Substitutions in an antibody Fv against a Janthinobacterium DUF2190 protein

A loop tyrosine, with an arginine from a nearby strand beside it, marks the site an antibody Fv faces on the DUF2190 domain-containing protein from Janthinobacterium. Nobody has measured binding here: all structures and outcomes are computed predictions.

Target sequence: MKHILLSLAFAASFVASPVHAEGAIIGKVVEVRIDFDGKGLVTFADTIVGTQPACAIAGYNHSMSFDAATAGGKAMYAMALLAKSSDATVYGMGKGTCVTYGVVEDASILFLK

Starting Fv: VH: QVQLQESGPGLVKPSETLSLTCTVSGFSSSFLNIHWVRQAPGKGLEWLGVILGGGDTEYNTPFTSRLTISVDTSKNQFSLKLSSVTAADTAVYYCAREDVGALDHWGQGTLVTVSS VL: EIVLTQSPDFQSVTPKEKVTITCRASQSVGKNLHWYQQKPDQSPKLLIKHASTLESGIPSRFSGSGSGTDFTLTINSLEAEDAATYYCQQLSRNYLTFGQGTKLEIK

Predicted complex (target, then binder):
């Protein structure tokens, strides 16, 4: 008599953790920008690698942003200037967000090498 | 100050290639994002495509088979080529600089008429 | 493709009045929505960037608001020189679209 499909085939959703979309770069700084309101960009010679967040637009895939109105952002601005002037290699890590400009990945960490 | 100026022939014959140049001056950046936009007489703005500071291009879907955008980075000169033109390609053609998603500087535009 | 729909297509307006133009995106663009003014025989001019930031040199009677899918350009006290066509624009990744335009004329 009738096939009983045991409904134990419910989705045991193996819930994969969300993929963190963060960029990274090791390279030379070729441009540093500061706007009137303290928003700024550090631009690298090479393309940022990894998966940048969906908010980041392709025209800024060489750049990370910082907000020099904050203490941390001001320190990042100073480090970007030093790296540019000394031709130093920087290791940059993205935050996975686009808060400063809305469309450019925010810098999380800059290492001066 | 960034300034943009379009140049090229104002008259192009049907089936030929429309070729324009955008010269960017006043301020040089290694990473200029330059868009091309056109406007047919009495019509709205139509995005054609972009060349990014890294050299990558993106074209609006209707133009992918006919459009080529390129750059001579040593001269900050950007080129547009649109092949196999018809009367429907008659428009004012603009180049524009993109800054974080907005087109903040536009050229004056150049009218291109497609007529035999 | 993200479609931008402006409203109205055309409006005849009286000087000194408040004018409101809307732009609706077919999917969310966050705050990445920009407004342009184009007068006859001129290039478009950026008015408002990132939904609400006034571009340098633009009169303070212009303002922008909104996020996600619904955006508004406001002219708080219309002047005769504001007769123009207005466009909204978005850029997602590297694909750009404009709204169809809103023409303002003086009564």
């Amino acid at each position: 008599m009738k096939h009983i499909l045991l409904s134990l085939a419910f989705a045991a959703s193996f819930v994969a953790s969300p993929v963190h979309a963060e960029g990274a770069i090791i390279g030379k700084v070729v441009e540093v920008r500061i706007d009137f309101d303290g928003k700024g960009l550090v631009t690298f010679a090479d393309t940022i690698v990894g998966t940048q967040p969906a908010c980041a637009i392709a025209g800024y895939n060489h750049s990370m942003s910082f907000d020099a109105a904050t203490a941390g952002g001001k320190a990042m601005y100073a480090m970007a200037l030093l790296a540019k002037s000394s031709d130093a290699t920087v290791y940059g890590m993205g935050k996975g967000t686009c808060v400063t400009y809305g469309v450019v990945e925010d810098a999380s960490i800059l290492f001066l090498k | 100050q960034v300034q943009l100026q379009e140049s090229g022939p104002g008259l192009v014959k049907p089936s030929e290639t429309l070729s324009l140049t955008c010269t960017v001056s006043g301020f040089s950046s290694s990473f200029l994002n330059i868009h091309w936009v056109r406007q047919a007489p009495g019509k709205g703005l139509e995005w054609l495509g972009v060349i990014l500071g890294g050299g990558d291009t993106e074209y609006n879907t209707p133009f992918t088979s006919r459009l080529t955008i390129s750059v001579d980075t040593s001269k900050n000169q950007f080129s547009l080529k649109l092949s196999s033109v018809t009367a429907a390609d008659t428009a004012v053609y603009y180049c524009a600089r993109e800054d974080v998603g907005a087109l903040d500087h536009w050229g004056q535009g150049t009218l291109v008429t497609v007529s035999s | 493709e993200i479609v931008l729909t402006q409203s109205p297509d055309f409006q005849s307006v009286t000087p000194k009045e408040k004018v409101t133009i809307t732009c609706r995106a077919s999917q969310s663009v966050g705050k990445n929505l920009h407004w342009y003014q184009q007068k006859p025989d001129q290039s478009p001019k950026l008015l408002i960037k990132h939904a609400s930031t006034l571009e340098s040199g633009i009169p303070s009677r212009f303002s922008g608001s909104g996020s996600g899918t619904d955006f508004t350009l406001t002219i708080n006290s219309l002047e005769a020189e504001d007769a123009a066509t207005y466009y909204c624009q978005q850029l997602s990744r590297n694909y750009l679209t404009f709204g169809q335009g809103t023409k303002l004329e003086i009564k």

Numbering runs sequentially along each chain, not by an antibody scheme. Binder residues carry the prefix VH or VL, and unprefixed residues belong to the target. Each variant is built on, and compared with, the baseline, the best design so far.

Should VH S30T be considered a downgrade from the starting design?

Result: No, a predicted upgrade, and it becomes the baseline. In CDR-H1, serine only grazes Glu31, whereas threonine hydrogen-bonds to it through both backbone and side chain. The branched side chain may hold its hydroxyl in a more useful orientation.

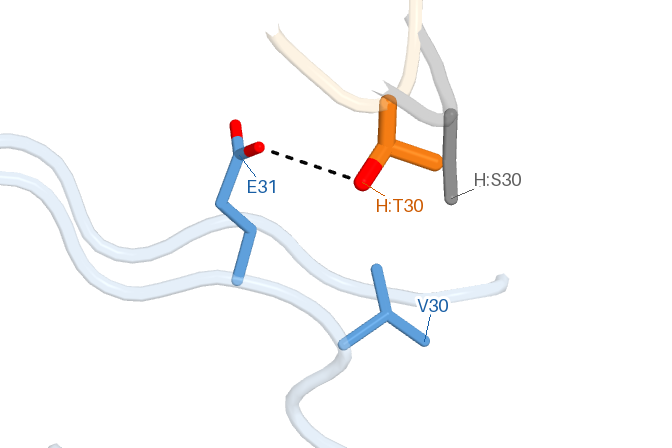
VH S30T, with the old side chain gray, the new one orange, and target Val30 and Glu31 blue. Only one of the repeated predictions is pictured each time, with dashes for its possible hydrogen bonds; the discussion ignores those that don't recur across predictions.

Does VL N94D reduce the binder's hold on the target?

Result: No, the predicted hold is about the same, and the baseline stays. Both side chains merely brush Ala58 from CDR-L3, so the added charge seems to have little to act on.

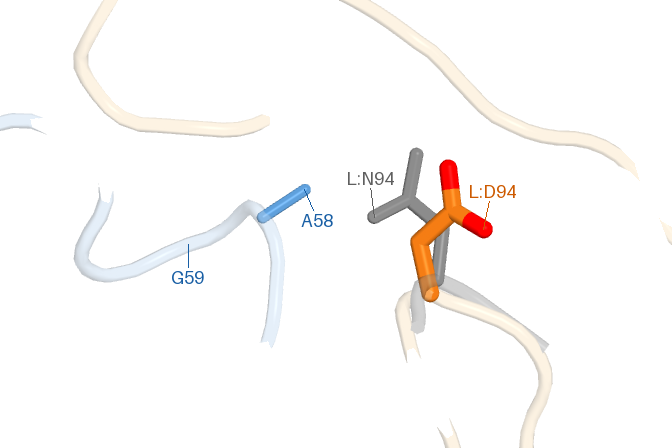
VL N94D beside target Ala58 and Gly59.

In which direction does VH L52Y with VL L91F shift affinity?

Result: Downward; predicted affinity drops. Each ring keeps its leucine's partners: Ala58 and Gly59 for VH Tyr52, Ile57 for VL Phe91. Elsewhere, VL Asn94 gains a hydrogen bond to the Ala58 backbone, while VH Asn33 loses its bond and packing with Gly59. Extra bulk may shift the fit, but neither substitution can be blamed alone.

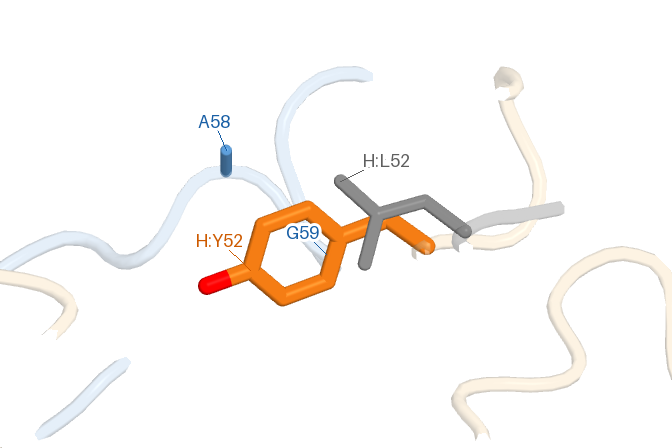
VH L52Y beside target Ala58 and Gly59.

What is the verdict on VH N33H with VH G101I: tighter, looser or the same?

Result: Far looser, as modelled. In the baseline, VH Asn33 hydrogen-bonds to the Gly59 backbone and VH Gly101 lightly touches Ile57 and Val103. The variant cannot be placed reliably, so crowding by the larger side chains is only a guess.

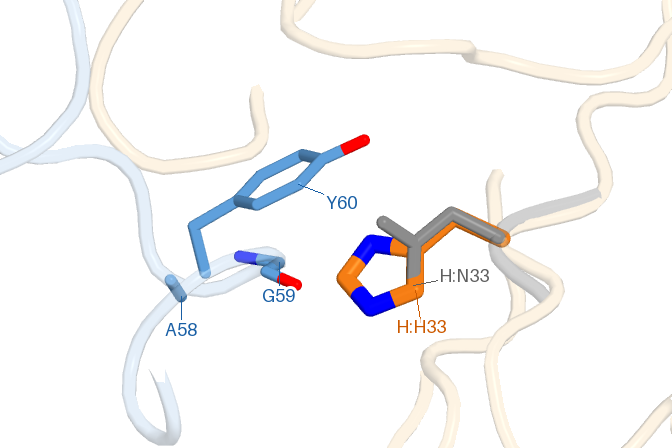
VH N33H laid onto the earlier design's pose, with target Ala58, Gly59 and Tyr60.

Is VH F31Y with VH D99Y a step down from the baseline?

Result: Yes, a large predicted downgrade. VH Phe31 rests against Thr43 and His62, while VH Asp99 in CDR-H3 forms a salt bridge with Arg33 and a hydrogen bond with Tyr60. Tyrosine cannot supply that charge, but the modelled complex is too uncertain to reveal new contacts.

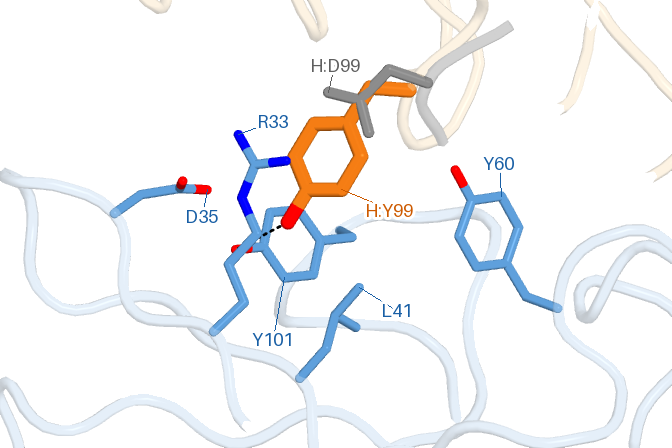
VH D99Y with target Arg33, Tyr60 and Tyr101.

Does VH N33S with VL N94T weaken the hold?

Result: No, the predicted hold becomes firmer, and both substitutions are carried forward. VH Ser33 gives up the hydrogen bond and packing with Gly59, and VH Leu52 also loses its packing there. VL Thr94 still only skims Ala58, but VL Arg93 gains a hydrogen bond to the Ala56 backbone. The target loop may settle better against CDR-L3, though the credit cannot be divided.

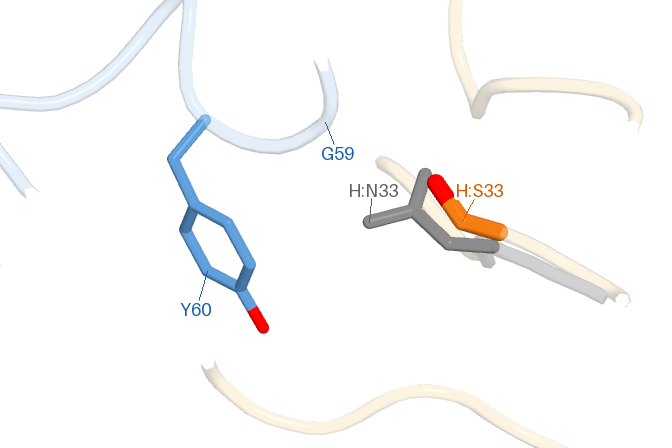
VH N33S beside target Gly59 and Tyr60.

Which way does affinity move with VH D99L and VL T94F?

Result: Downward; predicted affinity falls steeply. Leucine removes the charge that pairs with Arg33, and phenylalanine puts a ring where threonine just reaches Ala58. No dependable binding geometry emerges, and either change could contribute.

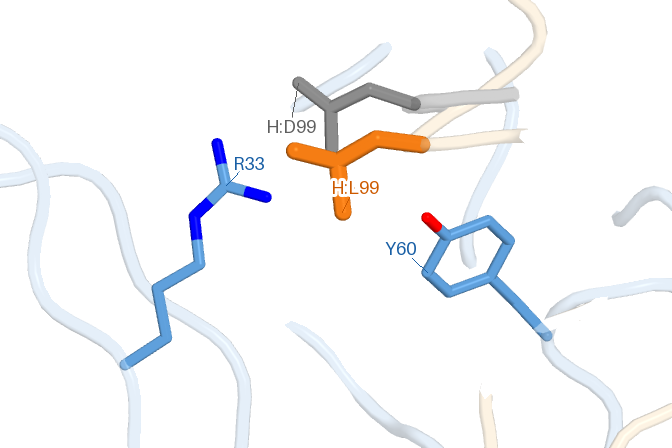
VH D99L beside target Arg33 and Tyr60.

Is binding tighter, looser or the same with VH V100L?

Result: Tighter in the prediction, making this the new baseline. Leucine preserves valine's backbone hydrogen bond to Tyr60 and its packing against Tyr60 and Tyr101, and also reaches Val103. One more carbon probably fills this hydrophobic patch more completely.

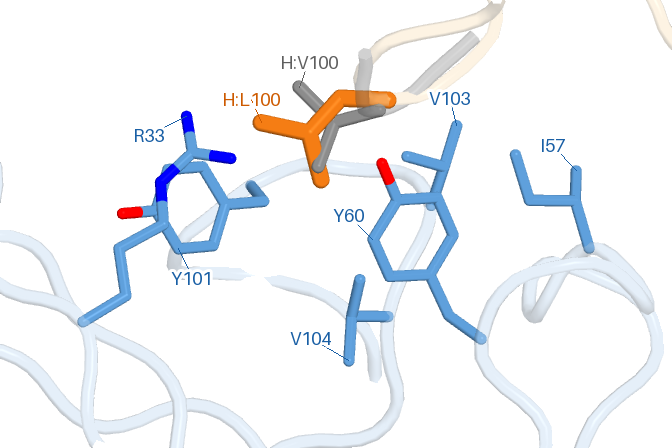
VH V100L among target Tyr60, Tyr101 and Val103.

Should VH E98R count as a downgrade?

Result: Yes, a large one is predicted. This CDR-H3 glutamate makes only glancing contact with Ile57 and Tyr60. Arginine adds a hydrogen bond to the Ala58 backbone, but two bonds present in the current baseline disappear: VH Asp99 to Tyr60, and VL Asn32 to the Gly102 backbone. A longer, oppositely charged side chain may disturb the surrounding loops.

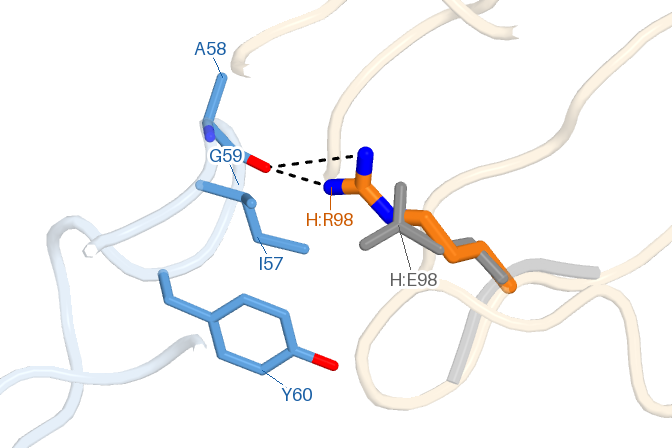
VH E98R with target Ile57, Ala58, Gly59 and Tyr60.

Does VH D99E with VL N32F loosen the binder's grip?

Result: Yes, the predicted hold is greatly reduced. Glutamate keeps the Arg33 salt bridge but loses the Tyr60 hydrogen bond. In CDR-L1, phenylalanine lies against Gly102 and Val103 without asparagine's bond to the Gly102 backbone. Retaining charge and packing is apparently not enough, though each substitution's share is unknown.

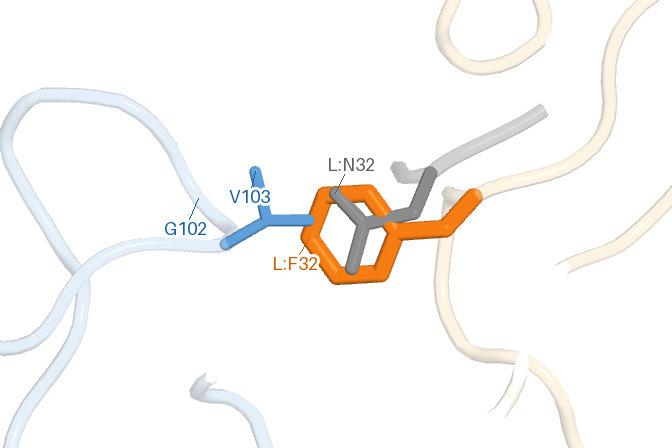
VL N32F beside target Gly102 and Val103.

Where does affinity go with VH L52Y and VH L100I?

Result: Downward; it is expected to drop. VH Tyr52 adds Gly59 to its Ala58 contact. VH Ile100 keeps the contacts with both target tyrosines but trades Val103 for Arg33. Losing that hydrophobic partner may matter, as may the ring in CDR-H2; this pairing cannot separate them.

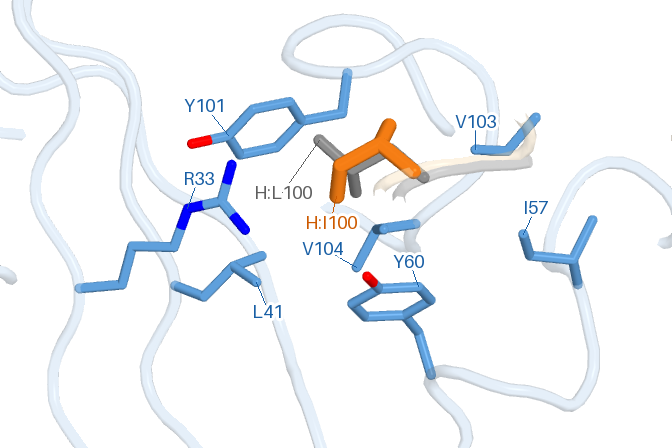
VH L100I among target Arg33, Tyr60, Tyr101 and Val103.

What is the verdict on VH G101A: tighter, looser or the same?

Result: About the same, as computed, so glycine stays. Glycine grazes Ile57, and alanine grazes both Ile57 and Val103. There seems to be room for a methyl group but little reward for it.

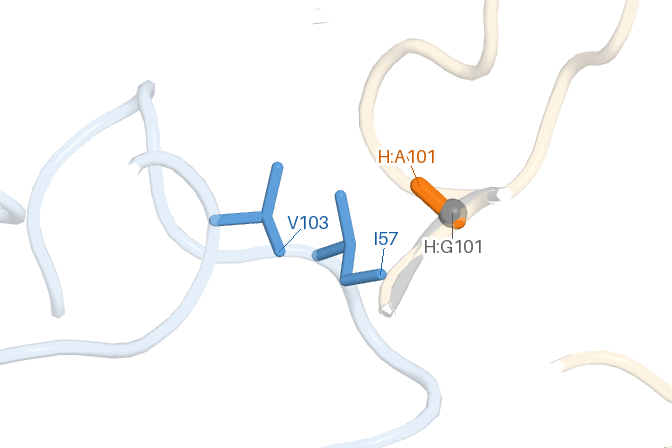
VH G101A beside target Ile57 and Val103.

Would VL N32Y be a downgrade from the baseline?

Result: Yes, a predicted downgrade. Tyrosine retains the Gly102 hydrogen bond and Val103 contact, adds a bond to the Tyr101 backbone, and presses against Tyr101 and Gly102. Meanwhile, VL Leu91 loses its packing with Ile57. The ring may win local contacts at the expense of the wider fit.

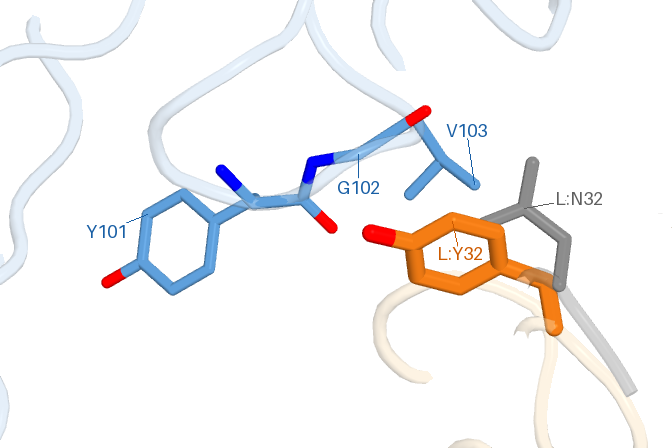
VL N32Y with target Tyr101, Gly102 and Val103.

Does VH L52S reduce how well the binder holds on?

Result: No, the predicted hold is essentially unaffected, and leucine is retained. Packing against Ala58 gives way to a faint touch on Gly59, suggesting that this CDR-H2 contact contributes little.

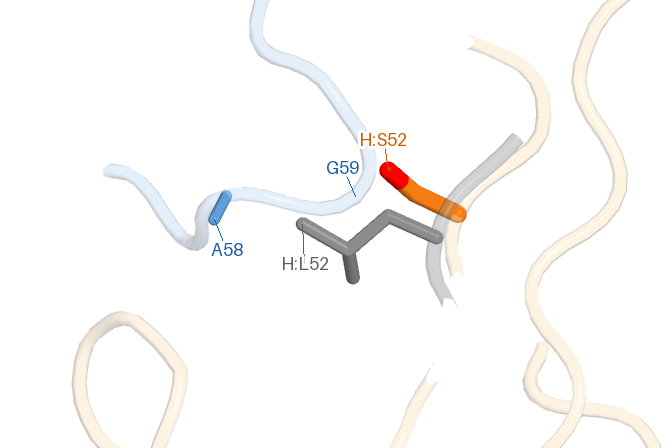
VH L52S beside target Ala58 and Gly59.

In which direction does VH S33R shift affinity?

Result: Downward; predicted affinity drops. Where serine hardly meets Gly59, arginine leans on Gly59 and Tyr60 and hydrogen-bonds to the latter. However, VH Thr30 loses a hydrogen bond to Glu31, and VL Asn32 loses its bond to Gly102. Making room for arginine may displace both chains.

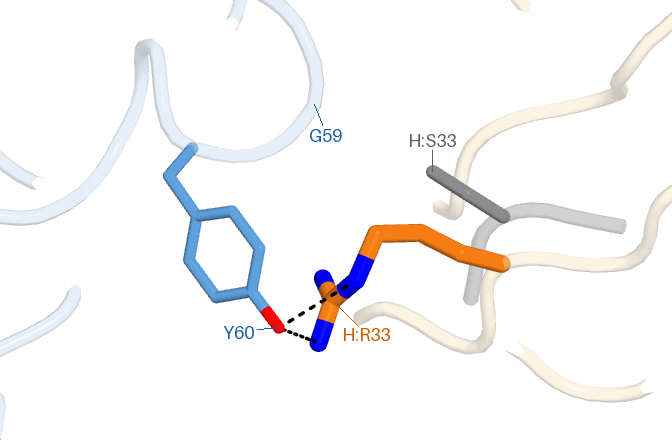
VH S33R beside target Gly59 and Tyr60.

Does VH L100Y give tighter, looser or the same binding?

Result: Much looser, by prediction. Tyrosine keeps leucine's contacts, extends to Arg33, Leu41 and Val104, and hydrogen-bonds to Arg33 and Tyr101. Next door, VH Asp99 loses its bond to Tyr60. The large polar ring plausibly overfills the patch and intrudes on the aspartate's interactions.

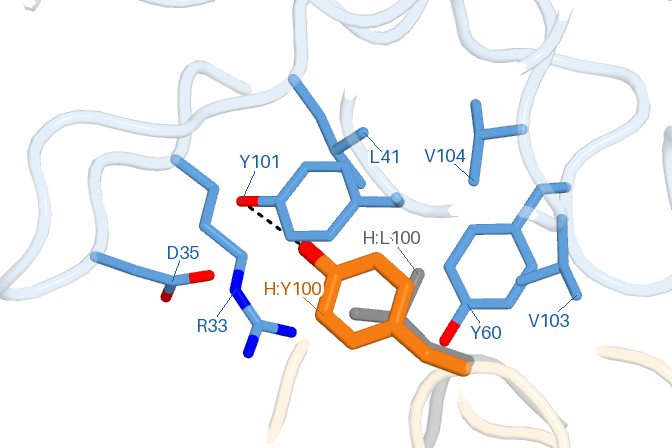
VH L100Y among target Arg33, Leu41, Tyr60, Tyr101 and Val104.

Should VH D99I be considered a downgrade?

Result: Yes, a downgrade is predicted. Isoleucine sits at the edge of contact with Arg33 and Tyr60, forming neither the salt bridge nor the hydrogen bond. A hydrocarbon seems poorly matched to these polar groups.

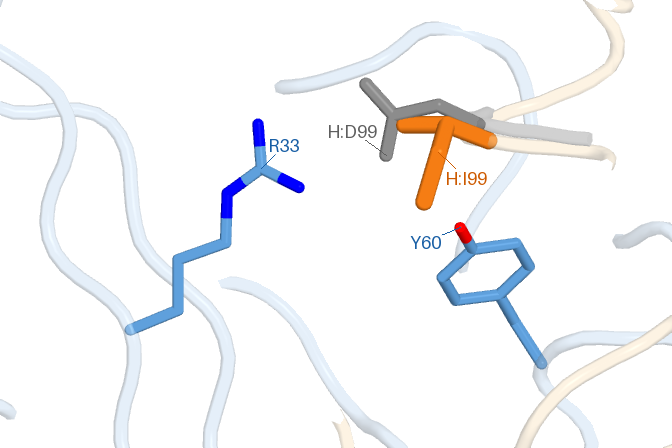
VH D99I beside target Arg33 and Tyr60.

Does VH D99Y on its own weaken the hold?

Result: Yes, the predicted hold is reduced. Tyrosine rests against Arg33 and hydrogen-bonds to it, but the salt bridge and Tyr60 bond are gone, as is the bond from VL Asn32 to Gly102. A neutral hydroxyl appears unable to replace the carboxylate.

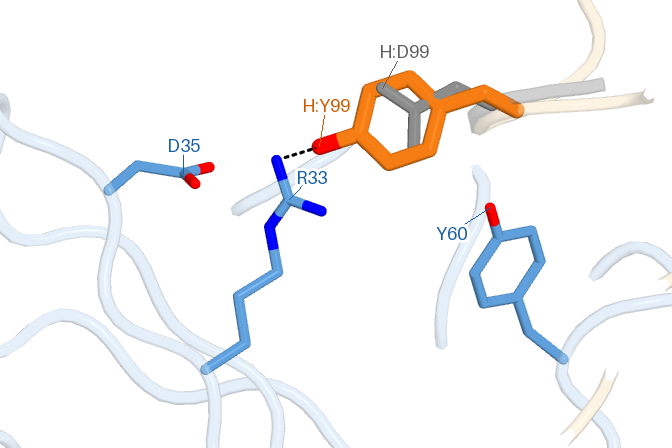
VH D99Y with target Arg33, Asp35 and Tyr60.

The best design overall combines VH S30T, VH N33S, VH V100L and VL N94T. It is predicted to be far better than the start, with a confidently modelled interface.

Final Fv: VH: QVQLQESGPGLVKPSETLSLTCTVSGFSSTFLSIHWVRQAPGKGLEWLGVILGGGDTEYNTPFTSRLTISVDTSKNQFSLKLSSVTAADTAVYYCAREDLGALDHWGQGTLVTVSS VL: EIVLTQSPDFQSVTPKEKVTITCRASQSVGKNLHWYQQKPDQSPKLLIKHASTLESGIPSRFSGSGSGTDFTLTINSLEAEDAATYYCQQLSRTYLTFGQGTKLEIK

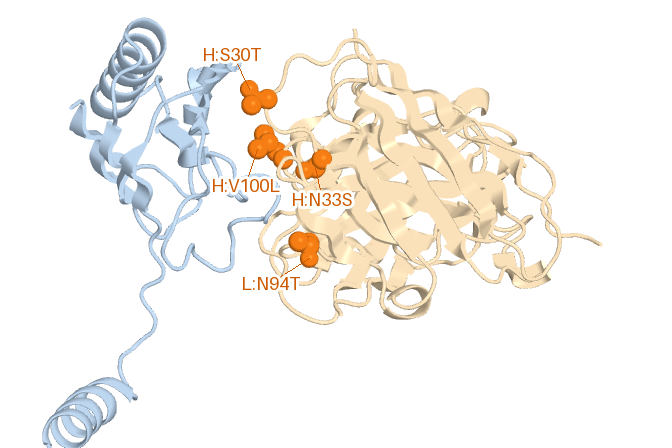
The whole final complex, with the target pale blue, the binder pale orange and side chains that differ from the start as orange spheres.

The predictions favor an interface centered on CDR-H3. VH position 99 suits aspartate, a short acid that engages both Arg33 and Tyr60. VH position 100 suits leucine, which spans Tyr60, Tyr101 and Val103 and outperforms both the smaller valine and the larger tyrosine.

Around this center, they favor VH Thr30 bonding to Glu31 and the compact amide of VL Asn32 bonding to Gly102. Small residues fit at VH positions 33 and 101, although VH Ser33 shows its benefit only in a pairing with VL Thr94. VH Phe31 against Thr43 and His62, VL Leu91 against Ile57, and VL Arg93 bonding to the backbone of Pro53, Ala56 and Ala58 round out the interface, though none is varied alone. VH position 52 accepts leucine or serine.

The predictions argue against replacing VH Asp99, placing arginine at VH position 33 or 98, and putting tyrosine at VH position 100 or VL position 32. On this target, a bulky side chain that gains contacts of its own often costs others elsewhere.